# Nanobody variants against high-potential iron-sulfur protein

The target is the high-potential iron-sulfur protein of Allochromatium vinosum.

Target sequence: SAPANAVAADDATAIALKYNQDATKSERVAAARPGLPPEEQHCANCQFMQADAAGATDEWKGCQLFPGKLINVNGWCASWTLKAG

Starting nanobody, numbered sequentially like the target: EVQLVESGGGVVQPGRSLRLSCAASGFTFDFYAMHWVRQAPGKGLEWIGYIFLGGITDYNPSLKSLVTISRDDSTNTLYLQMNSLRAEDTAIYYCAKGEDPFALYRGVEGLAYWGKGTLVTVSS

Predicted structure:
């Protein structure tokens, strides 16, 4: 289940960033952000994901764009940026 | 047309504080990450940080303890608060933004619109 500090669907920043905890329900195809095919884009491969956040689990990690909260690693937002390789 | 106009620069004594302003127009201010960048005499550009939606900030680690970025979306104004100024903080200070409201740059690459800058001179 979602942790207590998971980003809520009605979070103002989440709405502005078009965040969805399930990337398959997001606008990632229409956004066509560069670096990977849209179908492969999710928080797990995003530059802003933080593995070491308070309360983090395998499924729920930190994100620089949501301080003090957790995002789902299978989520996506409009600021998705391919982690540098 | 995007316009960014910095103000608040001048001559200040070491150890003092100074707040710079950037008046923005010609775009939807509150949707964009807004950046501060400085250039000391004879040096390259030094990215200071940005402020984004929801007050999300990110700073150059070497400057994080010296600066605070804030914004007032109701007046389309970006601010840079600088404390305990030193001679090495003498520089032209610029505000800037990129073209893509969702792209967040940790540096000067991707910044497409710049103000003309405001000079801060820290001198006794």
């Amino acid at each position: 289940s979602a942790p207590a500090n998971a980003v809520a669907a009605d979070d103002a920043t989440a709405i502005a960033l078009k965040y969805n905890q399930d990337a398959t329900k997001s606008e990632r195809v229409a956004a066509a952000r560069p670096g990977l095919p849209p179908e492969e884009q999710h928080c797990a491969n995003c530059q802003f994901m933080q593995a070491d956040a308070a309360g983090a689990t395998d499924e729920w990690k930190g994100c620089q764009l949501f301080p003090g909260k957790l995002i789902n690693v299978n989520g996506w937002c409009a600021s998705w940026t391919l982690k540098a390789g | 047309e995007v316009q960014l106009v910095e103000s608040g620069g001048g001559v200040v004594q070491p150890g003092r504080s100074l707040r710079l302003s950037c008046a923005a127009s010609g775009f939807t201010f509150d949707f964009y990450a807004m950046h501060w960048v400085r250039q000391a005499p004879g040096k390259g550009l030094e990215w200071i940080g940005y402020i984004f939606l929801g007050g999300i900030t990110d700073y150059n680690p070497s400057l994080k303890s010296l600066v605070t970025i804030s914004r007032d979306d109701s007046t389309n104004t970006l601010y840079l608060q600088m404390n305990s100024l030193r001679a090495e903080d003498t520089a032209i200070y610029y505000c800037a933004k990129g073209e893509d409201p969702f792209a967040l740059y940790r540096g000067v690459e991707g910044l497409a619109y710049w103000g003309k800058g405001t000079l801060v001179t820290v001198s006794s």

All structures and outcomes here are computed, and none has been confirmed by experiment.

## Phe102Val and Leu104Ile

Both swaps fall in the binder's CDR3 loop. Phe102 rests against target Leu17 and Ala78 and makes a backbone hydrogen bond to target Ser79, while Leu104 meets target Phe48 and Leu65. Carrying Phe102Val and Leu104Ile, the binder is predicted to bind worse than the parent sequence, meaning the best design so far. The variant cannot be placed reliably on the target. Both new side chains branch close to the backbone, which may strain the loop.

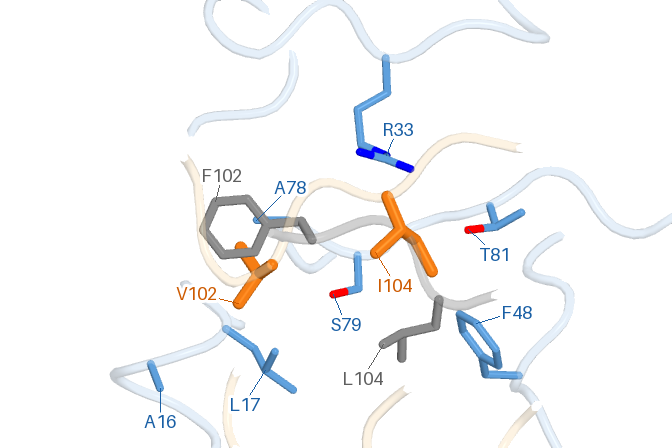
Phe102Val and Leu104Ile, with old side chains gray, new ones orange, and target residues including Leu17, Phe48 and Ser79 blue. Each close-up shows one of several predicted models, with close polar atoms joined by dashes; the text follows the consensus of the predictions, so the two can differ.

## Arg106His

Arg106, in CDR3, has no lasting contact with the target. Arg106His yields a binder expected to grip less firmly than the parent sequence. Its placement is uncertain, and the contacts do not explain the loss.

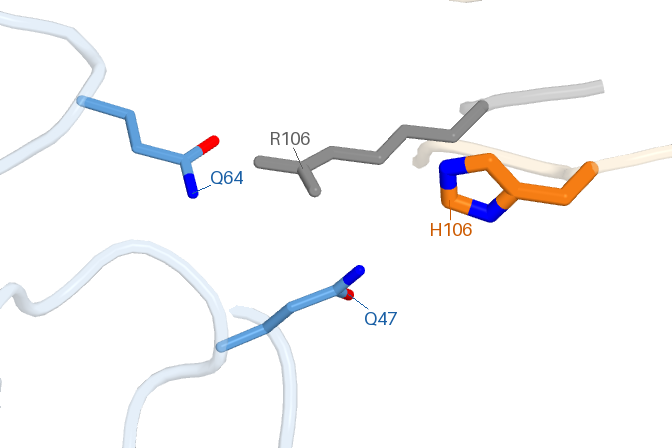
Arg106His with target Gln47 and Gln64.

## Leu104Tyr

This swap puts a large ring with a hydroxyl where leucine touches target Phe48 and Leu65. The Leu104Tyr variant loses predicted affinity. No dependable binding geometry emerges, but tyrosine may be too bulky for this hydrophobic spot.

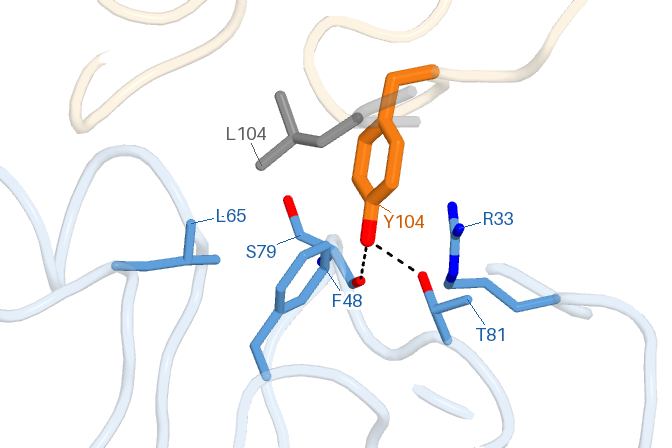
Leu104Tyr with target Phe48, Leu65 and Thr81.

## Phe52Leu, Gly54Tyr and Gly98Asp

Phe52 in CDR2 lies against target Leu17, whereas Gly54 in CDR2 and Gly98 in CDR3 have no regular partner. Put simply, these swaps make the modelled binder stick less tightly. Its contacts are unresolved. Losing a ring or restricting a flexible glycine position could each contribute.

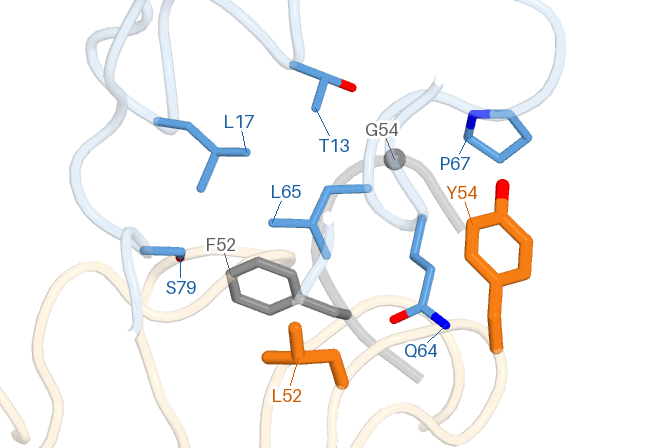
Phe52Leu and Gly54Tyr with target Thr13, Leu17 and Leu65.

## Leu53Ile, Gly98Pro and Phe102Gly

Leu53 in CDR2 and Phe102 both touch target Leu17, while Gly98 makes no consistent contact. The binding prediction for these three swaps is a loss. The variant finds no clear seat on the target. Proline stiffens a backbone and glycine loosens it, so CDR3 may change shape.

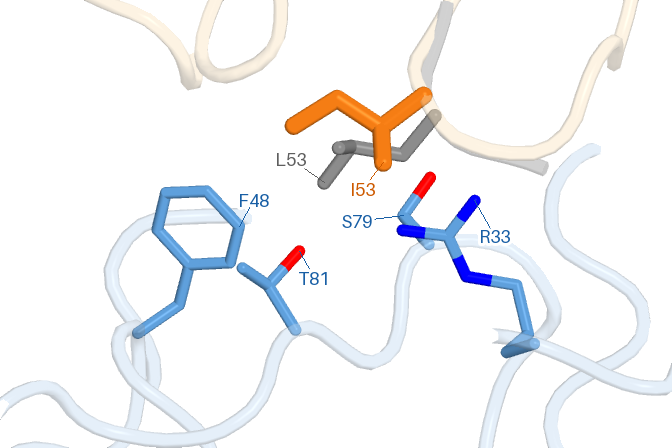
Leu53Ile, with the old binder laid over the new pose and target Arg33, Phe48 and Ser79 drawn.

## Ile56Phe, Asp100Tyr and Arg106Thr

Ile56 in CDR2 touches target Leu65, Asp100 in CDR3 forms a salt bridge with target Arg33, and Arg106 lacks a regular partner. With these swaps, the binder is expected to bind worse than the parent sequence. Its position is uncertain. Neutral tyrosine cannot keep the salt bridge, which is one possible cause among the three changes.

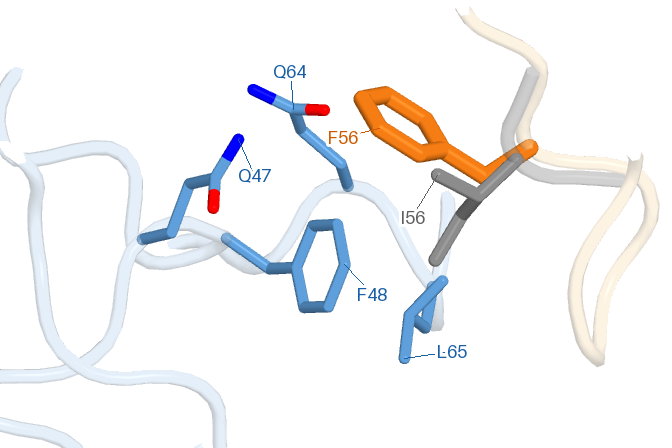
Ile56Phe, with the old binder overlaid on the new pose beside target Phe48, Gln64 and Leu65.

## Asp100Thr and Phe102Tyr

Asp100 pairs with target Arg33, and Phe102 covers target Leu17 and Ala78. The two swaps yield a binder with a weaker predicted grip than the parent sequence. There is no trustworthy complex to inspect. Removing the negative charge could be costly, as could bringing a hydroxyl to a nonpolar patch.

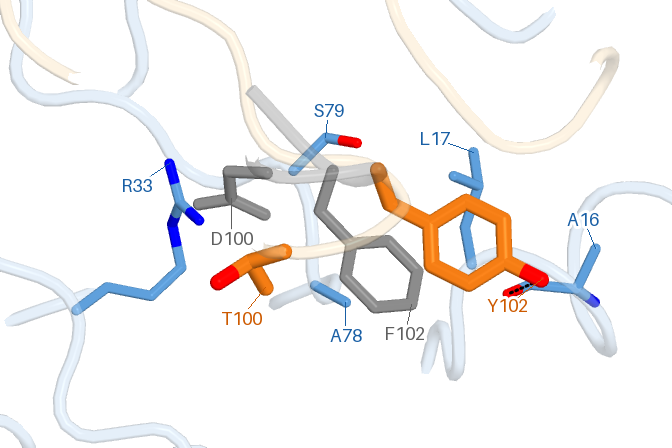
Asp100Thr and Phe102Tyr with target Leu17, Arg33 and Ala78.

## Tyr32Asn, Asp58Asn and Phe102Gly

Tyr32 in CDR1 has no stable contact, Asp58 in CDR2 grazes target Gln64, and Phe102 leans on target Leu17 and Ala78. This variant loses computed affinity. Its contacts cannot be assigned, though it may give up the Phe102 ring without gaining anything in return.

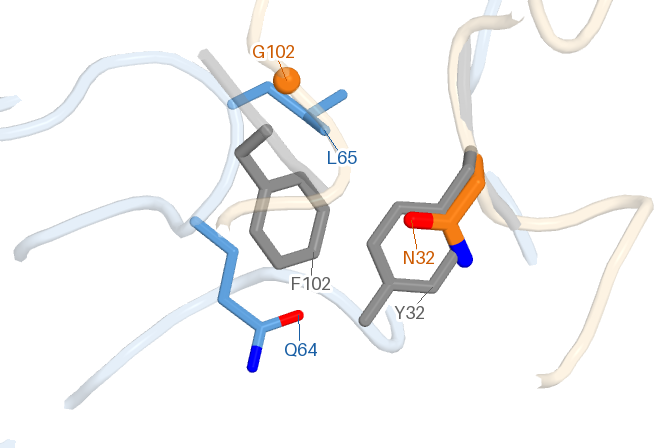
Phe102Gly and Tyr32Asn, with the old binder overlaid on the new pose and target Gln64 and Leu65 drawn.

## Phe102Ile

Here the only change is to the ring that meets target Leu17 and Ala78. Put simply, Phe102Ile is predicted to make the binder stick less tightly. No reliable arrangement results. Isoleucine is also hydrophobic, so shape probably matters here more than greasiness alone.

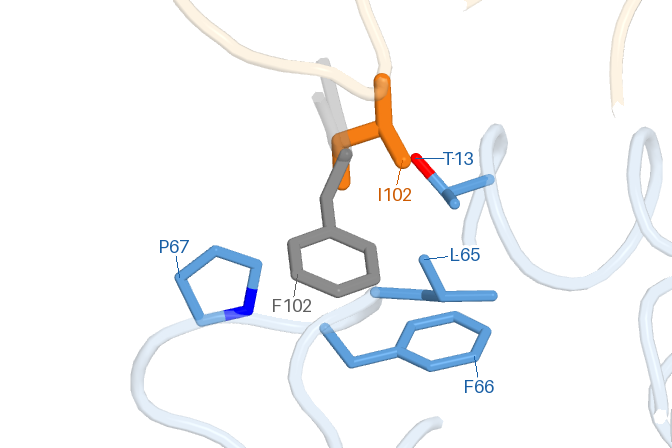
Phe102Ile, with the old binder overlaid on the new pose and target Thr13, Leu65 and Pro67 drawn.

## Gly54Asn and Leu104Ala

Gly54 has no regular partner, and Leu104 sits against target Phe48 and Leu65. The binding prediction for this pair is roughly no change, so the parent sequence stays.

The binder shifts. Asn54 hydrogen-bonds to the backbone of target Leu65 and meets target Pro67, while Ala104 only brushes target Phe48 and Thr81. Binder Tyr50, Phe52 and Leu53 gain contacts with target Gln47, Phe48 and Leu65, respectively. The salt bridge disappears, Phe52 leaves target Leu17, and Phe102 leaves target Ala78. Gains and losses appear to cancel.

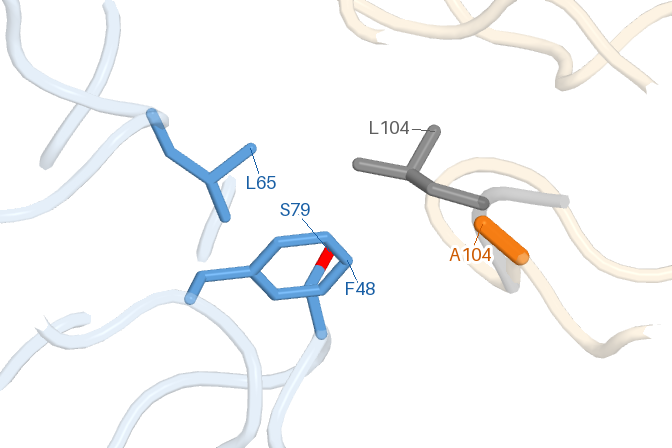
Leu104Ala with target Phe48, Leu65 and Ser79.

## Tyr50Phe, Leu53Tyr and Leu104Phe

Tyr50 in CDR2 has no lasting contact, Leu53 touches target Leu17, and Leu104 touches target Phe48 and Leu65. Carrying these swaps, the modelled binder binds worse than the parent sequence. Its placement is unresolved. Rings replacing two leucines may crowd the interface, which would agree with Leu104Tyr.

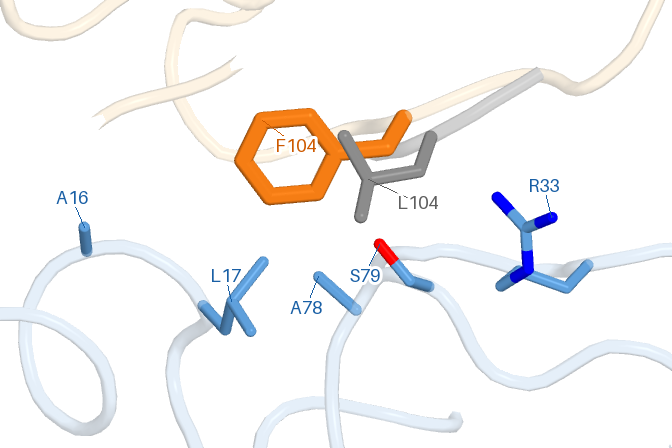
Leu104Phe, with the old binder overlaid on the new pose and target Leu17, Arg33 and Ala78 drawn.

## Gly54Asn and Asp58Met

In CDR2, Gly54 offers no regular contact and Asp58 only skims target Gln64. These swaps yield a binder predicted to grip more firmly, and it becomes the parent sequence. Asn54 hydrogen-bonds to target Thr13, and Met58 lies along target Gln64. An amide adds a polar partner that glycine lacks, and methionine offers a longer, uncharged surface. Either or both could account for the gain.

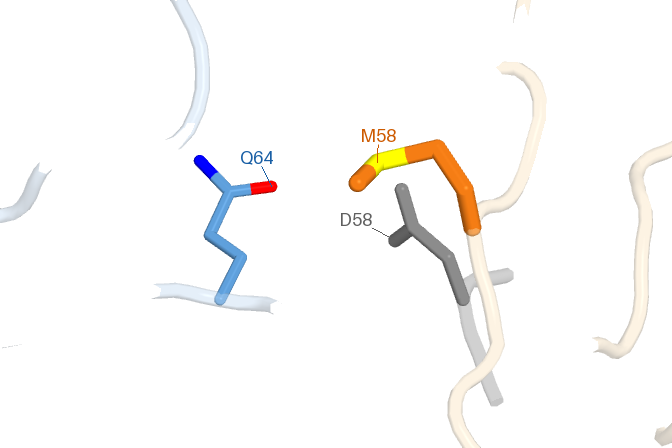
Asp58Met with target Gln64.

## Asn54Leu, Phe102Ile and Leu104Thr

Asn54 now bonds to target Thr13, while Phe102 and Leu104 cover the patches around target Leu17 and Phe48. This variant loses predicted affinity. It has no well-defined position on the target. Leucine cannot make asparagine's side-chain hydrogen bond, and Phe102Ile is unfavorable alone in the starting design, so several costs may add up.

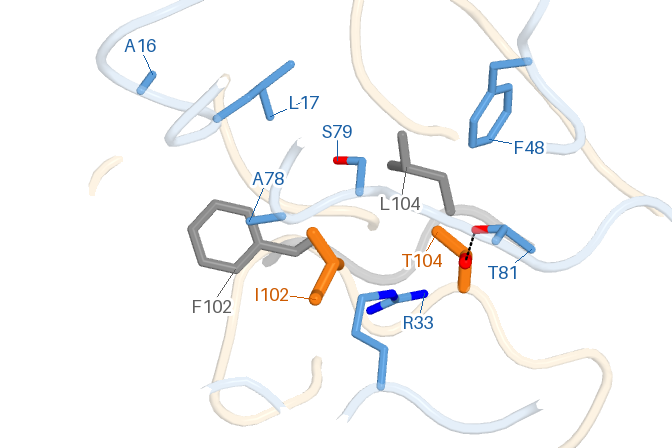
Phe102Ile and Leu104Thr with target Leu17, Phe48 and Ser79.

## Asn54Arg, Asp100Glu and Phe102Gly

Asn54 bonds to target Thr13, Asp100 pairs with target Arg33, and Phe102 contacts target Leu17, Ala78 and Ser79. Put simply, these swaps make the modelled binder stick far more tightly, and all three enter the parent sequence.

The binder repositions. Arg54 keeps the bond to target Thr13, adds one to the backbone of target Leu65, and lies across target Leu65 and Pro67. Glu100 preserves the salt bridge. Gly102 loses the ring's contacts but retains the backbone bond to target Ser79. Elsewhere, Phe31 in CDR1 reaches target Thr13 and Ala16, and Phe52 meets target Leu65 as Leu104 leaves it.

Arginine's long, polar-tipped chain seems well suited to spanning the target's helix and loop, and removing the ring may let the binder settle differently. No swap can take sole credit, and Phe102Gly also appears in two losing variants, so its value probably depends on context.

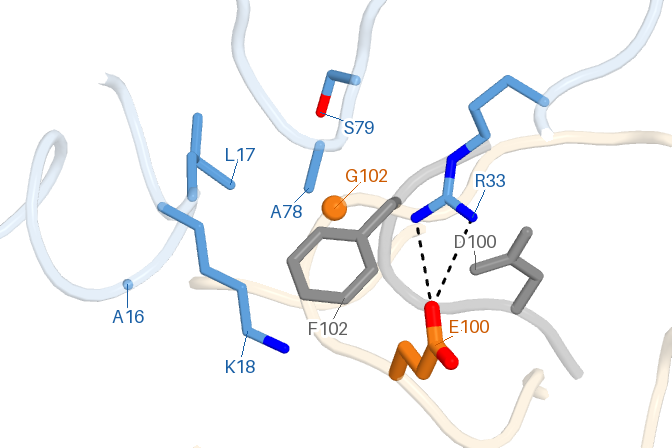
Phe102Gly and Asp100Glu with target Leu17, Arg33 and Ser79.

## Phe52Tyr and Leu104Val

Phe52 now rests against target Leu65 and Ser79, and Leu104 against target Phe48. The binding prediction is essentially no change, and neither swap is kept. Both new residues preserve those contacts, and Tyr52 adds a hydrogen bond to target Ser79. Leu53 reaches target Leu65, while Arg106 trades proximity to the like-charged target Arg33 for a hydrogen bond to target Gln47. The new bonds may merely repay the cost of taking polar groups out of water.

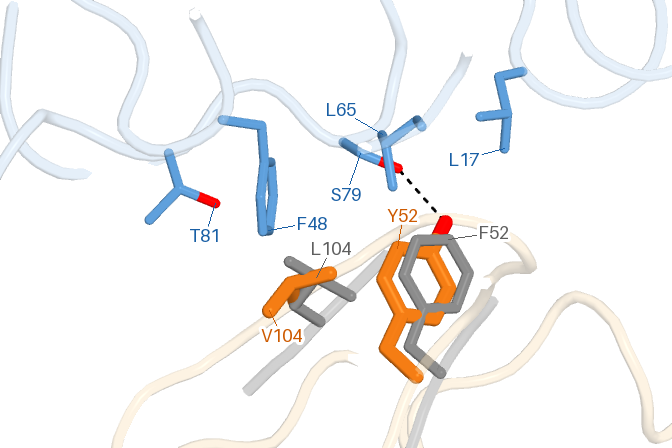
Phe52Tyr and Leu104Val with target Phe48, Leu65 and Ser79.

## Thr28Pro, Arg54Tyr and Met58Asn

Thr28 in CDR1 has no regular partner, Arg54 engages target Thr13, Leu65 and Pro67, and Met58 now just grazes target Gln47. Carrying these swaps, the binder is expected to bind much like the parent sequence, which stays. Pro28 and Asn58 make no lasting contact. Tyr54 loses the hydrogen bonds but still covers target Leu65 and Pro67, suggesting that this coverage is much of what the position supplies.

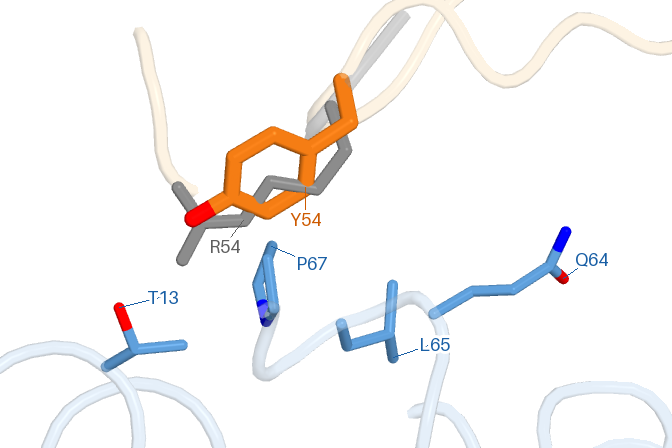
Arg54Tyr with target Thr13, Leu65 and Pro67.

## Asp30Glu

Asp30 in CDR1 has no stable target contact, and this swap lengthens it while keeping its charge. Asp30Glu yields a binder with a firmer predicted grip, and it becomes the parent sequence. Glu30 also lacks a target partner, but neighboring Phe31 now reaches target Ala12. The benefit is probably indirect, perhaps through a small adjustment of CDR1.

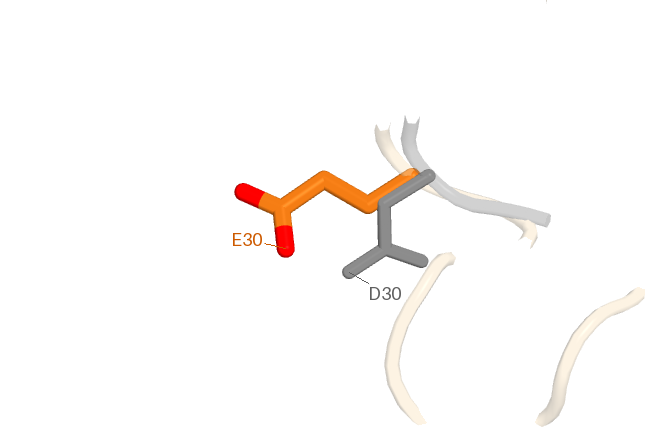
Asp30Glu, with no target residue near enough to draw.

## Phe31Asp and Gly98Asp

Phe31 lies on target Ala12, Thr13 and Ala16, while Gly98 has no regular contact. This variant loses a great deal of predicted affinity and is set aside. It cannot be positioned reliably. Replacing a ring with a charge against a largely nonpolar helix face is a plausible cause, although Gly98Asp also appears in an earlier losing variant and may contribute.

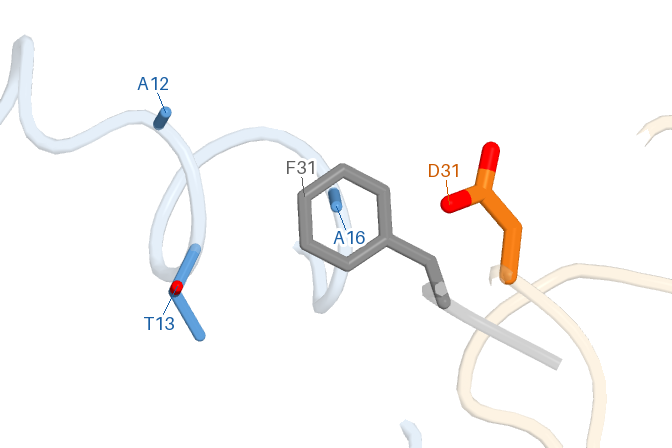
Phe31Asp with target Ala12, Thr13 and Ala16.

## The resulting design and what the target wants

The best design overall carries Asp30Glu, Gly54Arg, Asp58Met, Asp100Glu and Phe102Gly. It is predicted to bind far better than the start, with a confidently modelled interface.

Final sequence: EVQLVESGGGVVQPGRSLRLSCAASGFTFEFYAMHWVRQAPGKGLEWIGYIFLRGITMYNPSLKSLVTISRDDSTNTLYLQMNSLRAEDTAIYYCAKGEEPGALYRGVEGLAYWGKGTLVTVSS

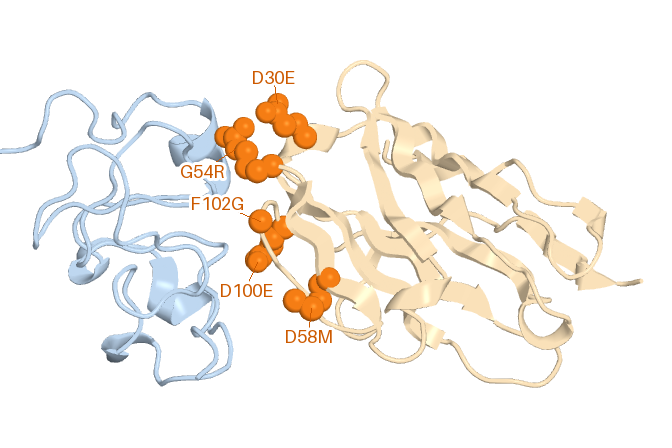
The final complex, with the target pale blue, the binder pale orange, and side chains that differ from the start as orange spheres.

The predictions favor a largely hydrophobic binder surface. Phe31 supplies a ring for the target helix at Ala12, Thr13 and Ala16. An aromatic residue at binder position 52 covers target Leu65 and Ser79, and Phe52 shares target Leu17 with Leu53. Ile56 meets target Phe48 and Gln64, and a modest aliphatic residue at 104, leucine or valine, also touches target Phe48. Binder position 54 suits a large side chain, arginine or tyrosine, over target Leu65 and Pro67.

The favored polar contacts are an acid at binder position 100 for target Arg33, a backbone bond from 102 to target Ser79, and Arg106 bonding to target Gln47. Glycine at 102 is favored alongside Arg54 and Glu100, and glutamate is preferred to aspartate at 30.

In the starting binder, the predictions disfavor tyrosine at 104, isoleucine at 102 and histidine at 106. More tentatively, since these swaps occur only in combination, they argue against an acid at 31, removing the charge at 100, or replacing Gly98.